Q: The target is a DUF4325 domain-containing protein from the Patescibacteria group: MTIQISKYGSLLVSRPAGHDAYLSAKAYLLNDSLDKIELDFSGVEVMTPSWLDEFLTPLKKEYGNKVELKFIENPTVQASLATISASEGK

The starting antibody Fv, numbered sequentially along each chain, is: VH: QVQLQQWGAGLLKPSETLSLTCAVYGGSLSGFYWSWIRQPPGKGLEWIGEIDSSGSTNYNPSLKSRVTMSVDTSKNQFSLKVSSVTAADTAVYFCARQRKILGYMDVWGKGTTVTVSS VL: QSVLTQPPSASGTPGQRVSISCSGSSSIRQGHPVWWYQQLPGTAPKLLIFLFNRRPSGVPDRFSGSKSGTSASLAISGLRSEDEADYYCAARDSSLQATVFGTGTKVTVL

Folding the sequences together gives this model.
Amino acid sequence: MTIQISKYGSLLVSRPAGHDAYLSAKAYLLNDSLDKIELDFSGVEVMTPSWLDEFLTPLKKEYGNKVELKFIENPTVQASLATISASEGK
Amino acid sequence: QVQLQQWGAGLLKPSETLSLTCAVYGGSLSGFYWSWIRQPPGKGLEWIGEIDSSGSTNYNPSLKSRVTMSVDTSKNQFSLKVSSVTAADTAVYFCARQRKILGYMDVWGKGTTVTVSS
Amino acid sequence: QSVLTQPPSASGTPGQRVSISCSGSSSIRQGHPVWWYQQLPGTAPKLLIFLFNRRPSGVPDRFSGSKSGTSASLAISGLRSEDEADYYCAARDSSLQATVFGTGTKVTVL
């Protein structure tokens, strides 16, 4: 299945908003039988590590390598991904 | 910083089992995937598989029937076995740390040359 | 099975710019992350580029990456003799949950 990240807004900046987006996705979109989850970052204008950490980190913990990232050319998306990846293992 | 040291038998006869070990220094096994990659002489890189600290694995489908990986958390080590080797398994074998969120390998061992005789 | 195709070789003289392509339909679909590795002769690969165009600490800024559609590219500007190496792109194949390496490019400095 594909999740359009911009459905949660084009300015994705706060930790509470990221957490709410994760809870919404878990409640309405996600189930245990999914083979693949594509995250489509097209349409995102601004993203912070705080928002992304609240959304992506628990999603990766639950679904692991089933989570795939698409359209991550936005510089703030890339910086946010680099930041949360650098904190892995802490 | 994190360093990987790897060892194992370098010369095998056909049908034997290849066995390699990689030790992790300066960090924990938890929080990462740990991977094996091989490179036949004069050829490109081939990903063999990954394991995490819980023992969960993913293997290259082309090798899956012959590959077993394991982890020993008490020694901070992970291992590779390749059964029923042939000359096609002759390669340099690398261990690596693989990031979980983005999947790239950011720390590599120095490599172990394995030769399968004719 | 996914394949990441690279030219087998590329060459340039010192100071020139060299580009290496990496293409594949299933592993580097538009927007997927692509990595680049440098392998100096007789050594293990080293991470050179991640997230298309980001460099780890210690990688000179003359190395840059880009991506367009299902194709990615590594560029080496100001080519130096120490850049003579094999270069591999890589990506995850989501259908196989596996890492796929490109076929490799030998860069020669003339």
């Amino acid at each position: 299945m594909t999740i359009q990240i911009s459905k949660y807004g084009s300015l994705l900046v706060s930790r509470p908003a990221g957490h709410d987006a994760y809870l919404s996705a878990k409640a309405y979109l996600l189930n245990d039988s999914l083979d693949k989850i594509e995250l489509d970052f097209s349409g995102v204008e601004v993203m912070t590590p705080s928002w992304l950490d609240e959304f992506l980190t628990p999603l990766k913990k639950e679904y692991g390598n089933k989570v795939e990232l698409k359209f991550i050319e936005n510089p703030t998306v890339q910086a946010s991904l680099a930041t949360i990846s650098a904190s892995e293992g802490k | 910083q994190v360093q990987l040291q790897q060892w194992g038998a370098g010369l095998l006869k056909p049908s034997e089992t290849l066995s390699l070990t990689c030790a992790v220094y300066g960090g924990s096994l938890s929080g990462f995937y740990w991977s094996w990659i091989r490179q036949p002489p004069g050829k490109g890189l081939e990903w063999i598989g990954e394991i995490d600290s819980s023992g969960s694995t993913n293997y290259n489908p082309s090798l899956k029937s012959r590959v077993t990986m394991s982890v020993d958390t008490s020694k901070n080590q992970f291992s590779l076995k390749v059964s029923s080797v042939t000359a096609a398994d002759t390669a340099v074998y690398f261990c690596a740390r693989q990031r979980k969120i983005l999947g790239y390998m950011d720390v590599w061992g120095k490599g172990t040359t394995v030769t399968v005789s004719s | 099975q996914s394949v990441l195709t690279q030219p087998p070789s590329a060459s340039g003289t010192p100071g020139q710019r060299v580009s290496i392509s990496c293409s594949g339909s299933s592993s580097i679909r538009q927007g997927h992350p692509v990595w680049w590795y440098q392998q100096l002769p007789g050594t293990a690969p080293k991470l050179l580029i991640f997230l298309f165009n980001r460099r780890p600490s210690g990688v000179p800024d003359r190395f840059s990456g880009s991506k367009s559609g299902t194709s990615a590219s590594l560029a080496i500007s100001g080519l130096r003799s120490e850049d003579e190496a094999d270069y591999y792109c890589a990506a995850r194949d989501s259908s196989l949950q596996a890492t796929v390496f490109g076929t490799g490019t030998k860069v020669t400095v003339l």

A: All structures and binding outcomes here are computed predictions, with no experiment behind them.

Q: What does the first step, VL H32I/R54E, do?

A: Predicted affinity holds level, so the starting design remains the parent. VL I32 gives up histidine's hydrogen bond to target E68, while VL E54 keeps target A82 but leaves Q78 and A79. A new salt bridge from VL K67 to target E73 may compensate.

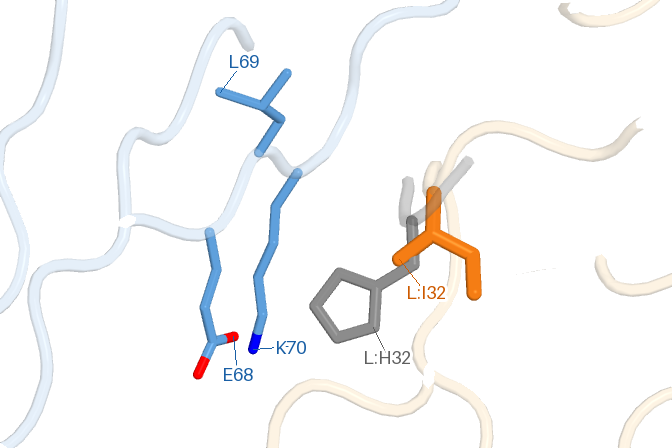
VL H32I beside target E68, L69 and K70, with the old side chain gray, the new one orange and the target blue. Only one of the repeated predictions is pictured each time, with dashes for its possible hydrogen bonds; only those that persist from model to model count as bonds in the text.

Q: What about VH I101V with VL S94D?

A: The pair is predicted to bind about as well as the parent and is not kept. The shorter valine loses target L56 and I84. VL D94 replaces a hydrogen bond to target E68 with a nearby like charge. Both look unfavorable, though new polar contacts elsewhere may offset them.

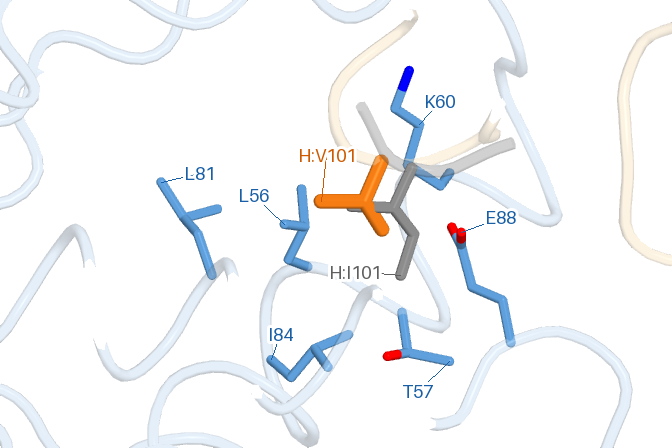
VH I101V among target L56, T57, K60, L81, I84 and E88.

Q: And VH L29I?

A: Predicted binding is essentially unchanged, and the parent stays. Neither isomer makes lasting contact with the target from this CDR-H1 position.

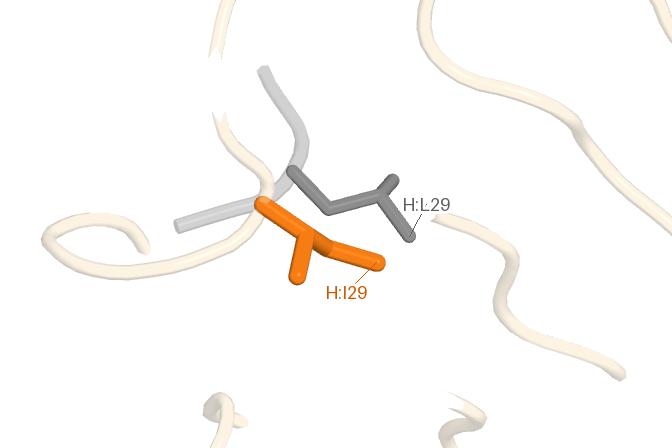
VH L29I, with no target residue close enough to show.

Q: How does VH F32K with VL R29K fare?

A: Predicted affinity falls, so both are dropped. VH F32 lies against target E88 and G89, whereas lysine offers only a hydrogen bond to the E88 backbone. VL K29 keeps arginine's charge but loses its salt bridges to target E38 and E68. Either loss could be responsible.

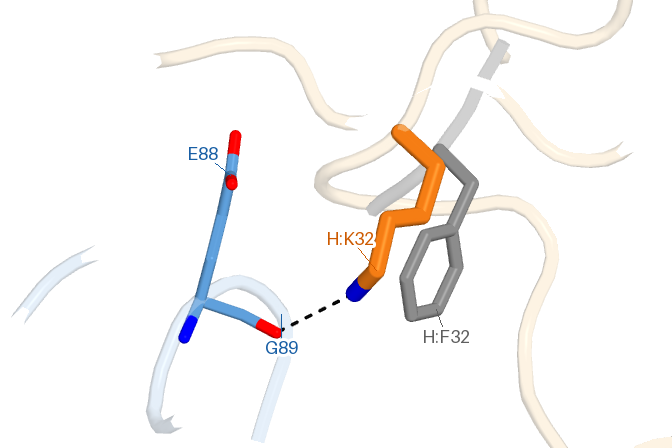
VH F32K beside target E88 and G89.

Q: What happens with VH G31R and VL P33L?

A: Predicted affinity stays about the same, and neither is kept. The arginine reaches target E88 and K90, and the leucine adds target L69. However, CDR-L1 loses hydrogen bonds to target F71 and E68, so gains and losses may cancel.

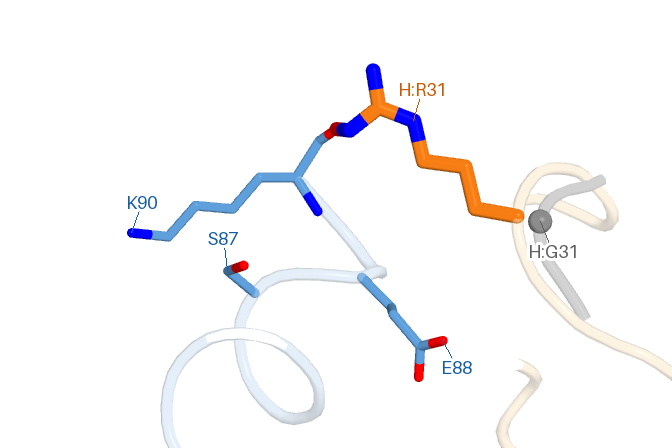
VH G31R near target S87, E88 and K90.

Q: What about VL H32N/L51Y?

A: This is predicted to bind worse and is set aside. VL N32 hydrogen-bonds to target K70 instead of E68. In CDR-L2, VL Y51 adds hydrogen bonds to the backbone of target Q78 and A82. A bulky polar ring may suit that helix less than leucine does, but the changes are not separated.

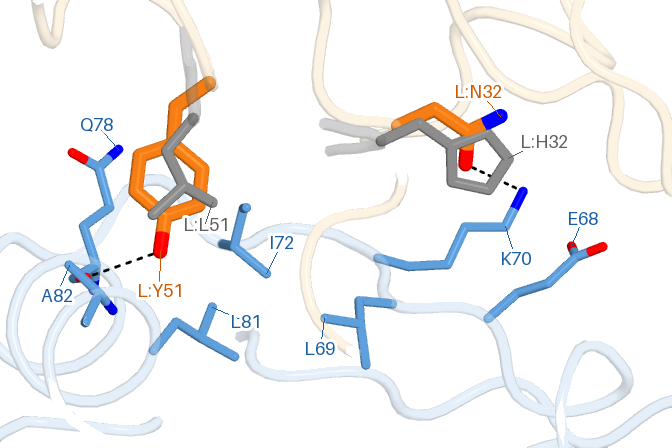
VL H32N/L51Y with target E68, K70, I72, Q78, L81 and A82.

Q: And VH I101V alone?

A: Predicted binding is comparable, so the parent keeps isoleucine. Valine loses target I84 but still touches L56 and keeps the backbone hydrogen bond to target E88. A slightly smaller branched hydrophobe appears tolerable here in CDR-H3.

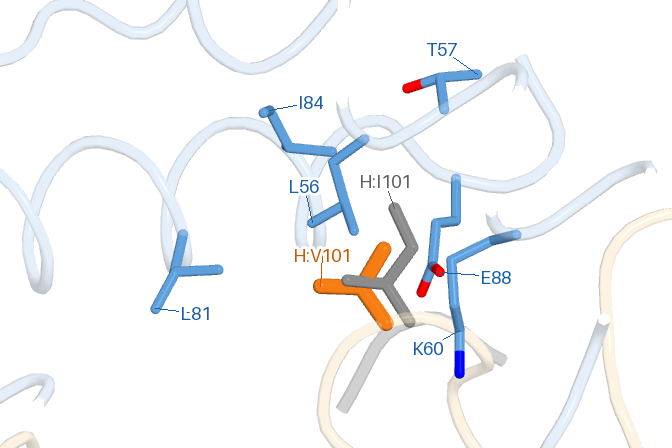
VH I101V with target L56, T57, K60, L81, I84 and E88.

Q: Does VL F50Y make a difference?

A: It leaves predicted affinity about level and is not adopted. Either ring at this framework position only grazes target A82, and the added hydroxyl finds no target partner.

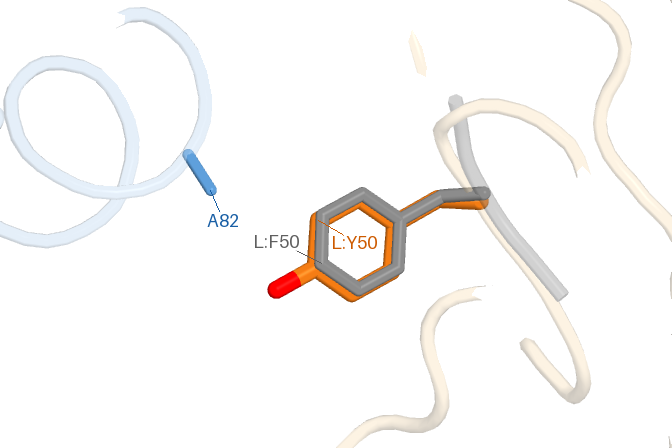
VL F50Y beside target A82.

Q: What does VL Q30K/H32P do?

A: It is predicted to bind much like the parent, which stays. The backbone hydrogen bond to target F71 moves from VL G31 to VL K30. Proline loses histidine's contacts with target E68 and K70, again suggesting that they are dispensable.

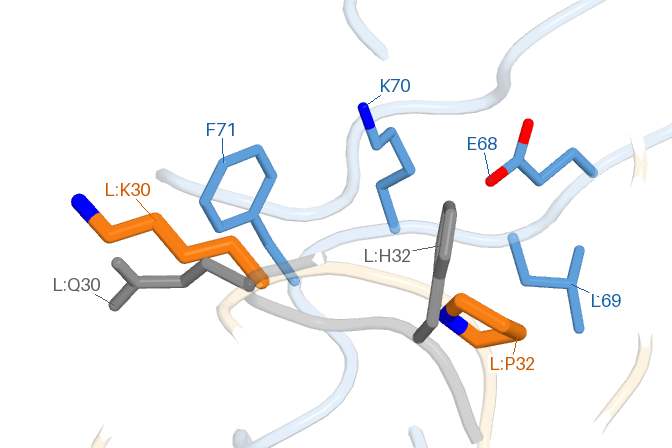
VL Q30K/H32P near target E68, L69, K70 and F71.

Q: How about VH R99K?

A: Predicted affinity rises, and this becomes the parent. In CDR-H3, lysine keeps the hydrogen bond to the target S85 backbone and still touches E88, though the salt bridge goes. Elsewhere, VH Y33 gains target G64 and a hydrogen bond to the N65 backbone, and VL Q97 bonds to the target D35 backbone. The slimmer side chain may let neighboring loops settle better.

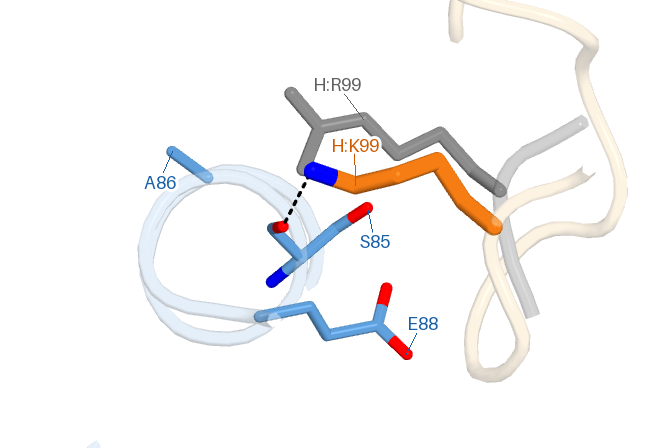
VH R99K beside target S85, A86 and E88.

Q: What comes of VH Y33F/I101K?

A: The design is predicted to bind far worse and is discarded. Without the hydroxyl, VH F33 loses target G64 and the bond to the N65 backbone. VH K101 forms a salt bridge with target E88 but leaves L56, K60 and S85. Placing a charge in that partly hydrophobic site is probably costly, though either change could contribute.

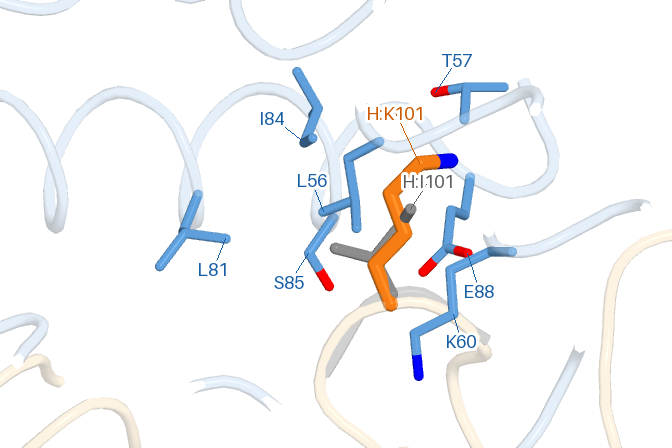
VH I101K among target L56, T57, K60, L81, I84, S85 and E88.

Q: And VH S30R?

A: Predicted affinity falls, so serine stays. Neither residue steadily touches the target from this CDR-H1 position, and the contacts do not explain the result.

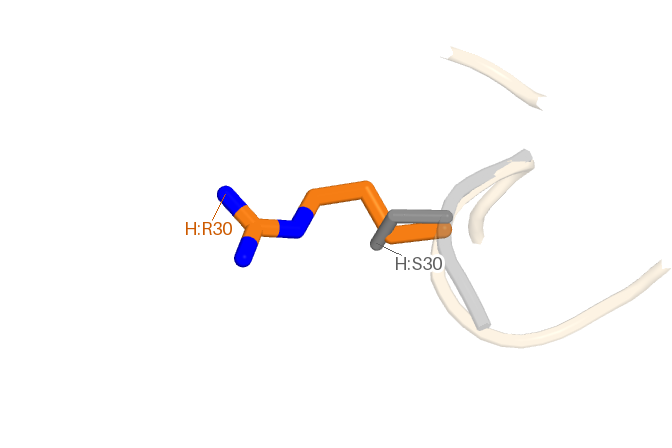
VH S30R, with no target residue near enough to draw.

Q: What about VH Y33R with VL S94A?

A: The pair is predicted to bind worse and is dropped. VH R33 still hydrogen-bonds to target N65 but loses its backbone and G64. VL A94 touches target E68 without serine's hydrogen bond. Both steps replacing VH Y33 suggest that tyrosine matters, although neither isolates it.

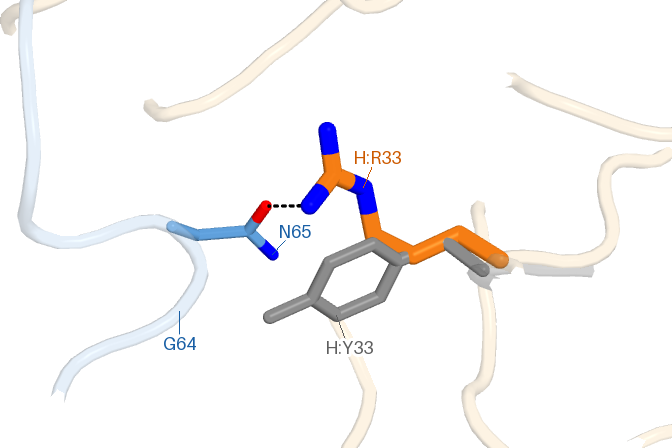
VH Y33R beside target G64 and N65.

Q: How does VH G103Y fare?

A: Predicted affinity falls sharply, and glycine stays. Tyrosine adds a hydrogen bond to target K60 where glycine has no lasting contact. Yet VH Y33 loses target G64 and the N65 backbone, and VH I101 loses target S85. CDR-H3 may need glycine's small size or flexibility to seat its neighbors.

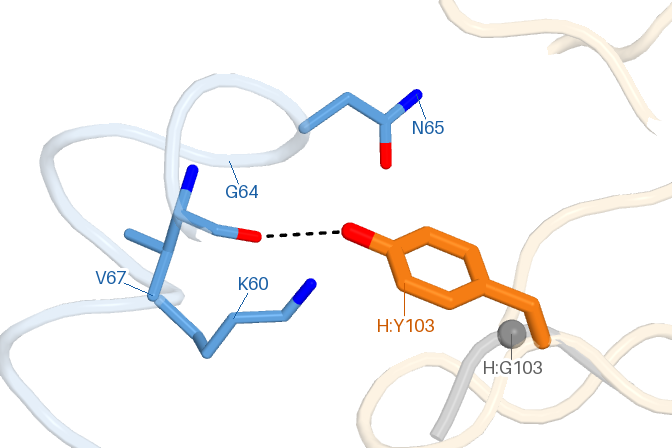
VH G103Y near target K60, G64, N65 and V67.

Q: What does VL G31D/Q97R do?

A: It is predicted to bind better, and both changes enter the parent. In CDR-L3, VL R97 keeps the bond to the target D35 backbone, adds a salt bridge to that aspartate and rests against target K66. VL D31 touches target K70 and F71, and VL R29 regains its salt bridge to target E68. Better charge matching is a plausible cause, with the credit belonging to the pair.

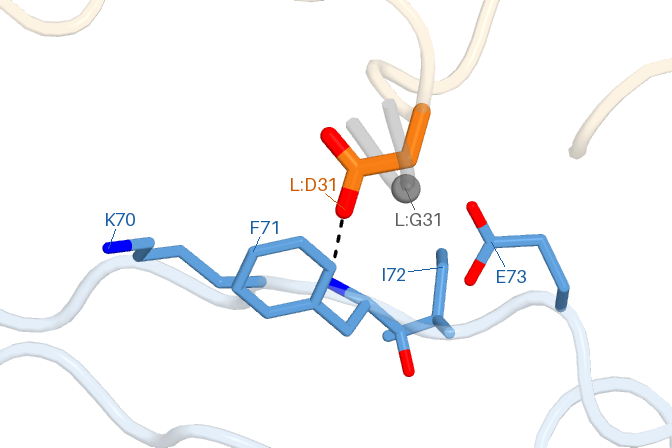
VL G31D beside target K70, F71, I72 and E73.

Q: And VH I101M?

A: Predicted affinity falls steeply, so isoleucine stays. Methionine reaches the same target residues plus T57, while VH Y33 loses target G64 and VL R97 sits less closely against target D35. Since valine is tolerated in an earlier parent, the site seems to prefer a compact branched shape to a long flexible one.

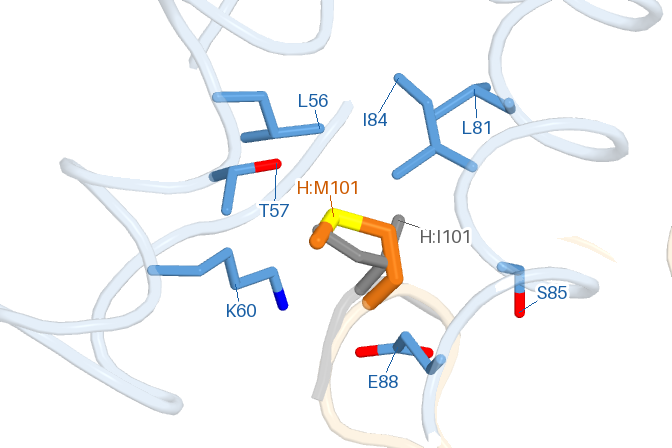
VH I101M among target L56, T57, K60, L81, I84, S85 and E88.

Q: What happens with VL Q30E/P33N?

A: Predicted affinity rises, making this the parent. VL E30 forms a salt bridge with target K70, where the previous parent's glutamine has no stable contact. VL N33 only brushes target I72, which proline lies against, but VL H32 now meets I72 and E73. These gains may outweigh VL R29 losing target E68 and VL D31 losing target F71. Neither change is tested alone.

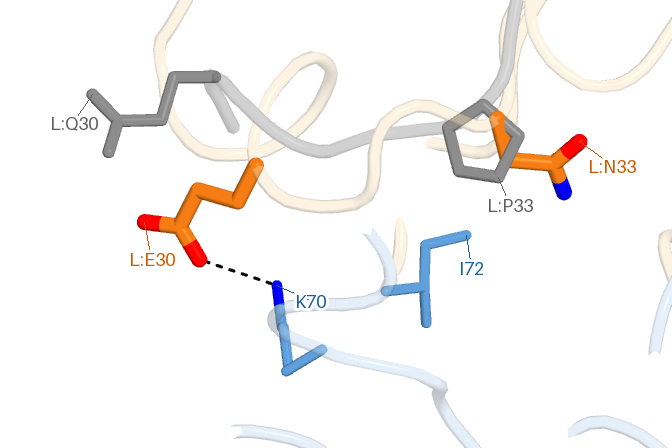
VL Q30E/P33N beside target K70 and I72.

Q: What about VH K99R with VL R97Q?

A: This double reversion is predicted to bind far worse, and the parent stands. VH R99 regains its salt bridge to target E88, but VL Q97 loses the one to target D35, along with contact to N65 and K66. VH Y33 also leaves target G64. This fits the earlier gains without showing which reversion costs more.

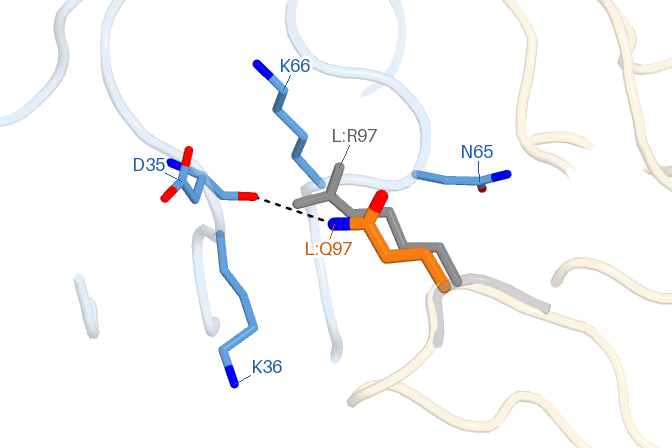
VL R97Q near target D35, K36, N65 and K66.

Q: Which design is best overall?

A: The one carrying VH R99K and VL Q30E/G31D/P33N/Q97R is predicted to bind far better than the start, with a confidently modelled interface: VH: QVQLQQWGAGLLKPSETLSLTCAVYGGSLSGFYWSWIRQPPGKGLEWIGEIDSSGSTNYNPSLKSRVTMSVDTSKNQFSLKVSSVTAADTAVYFCARQKKILGYMDVWGKGTTVTVSS VL: QSVLTQPPSASGTPGQRVSISCSGSSSIREDHNVWWYQQLPGTAPKLLIFLFNRRPSGVPDRFSGSKSGTSASLAISGLRSEDEADYYCAARDSSLRATVFGTGTKVTVL

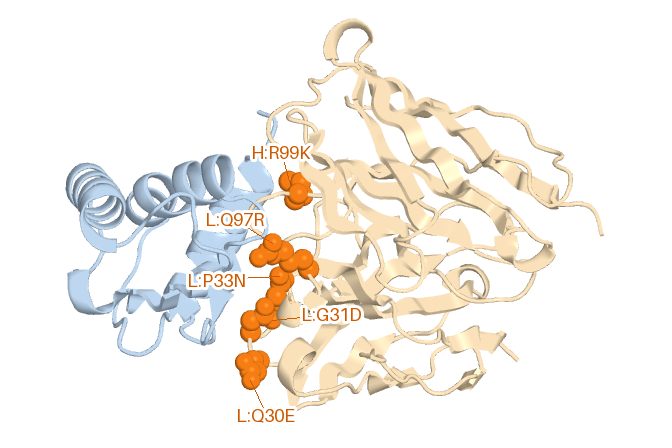
The final complex, with the target pale blue, the binder pale orange and side chains that differ from the start as orange spheres.

Q: So what does this target want from a binder?

A: The predictions favor a CDR-H3 fitted against the target's helices. A compact branched hydrophobe at VH 101 meets target L56 and I84, VH L102 covers target L81 and S85, and the loop's backbone bonds to target K60 and E88. Lysine is preferred to arginine at VH 99, where it joins VH Y104 in hydrogen-bonding to target S85. Nearby, the favored design keeps aromatic VH F32 against target E88 and G89, with VH Y33 and E50 bonding to target N65.

In VL, the predictions favor complementary charges, R97 for target D35 and E30 for target K70, though each arrives with a second change. VL H32 rests on target I72, and nonpolar VL L51 on target Q78 and A82.

They disfavor long side chains at VH 101, bulk at VH 103, arginine at VH 30 and, less certainly, replacing VH F32, VH Y33 or VL L51. An added contact is no assurance of higher predicted affinity, especially when neighboring residues lose theirs.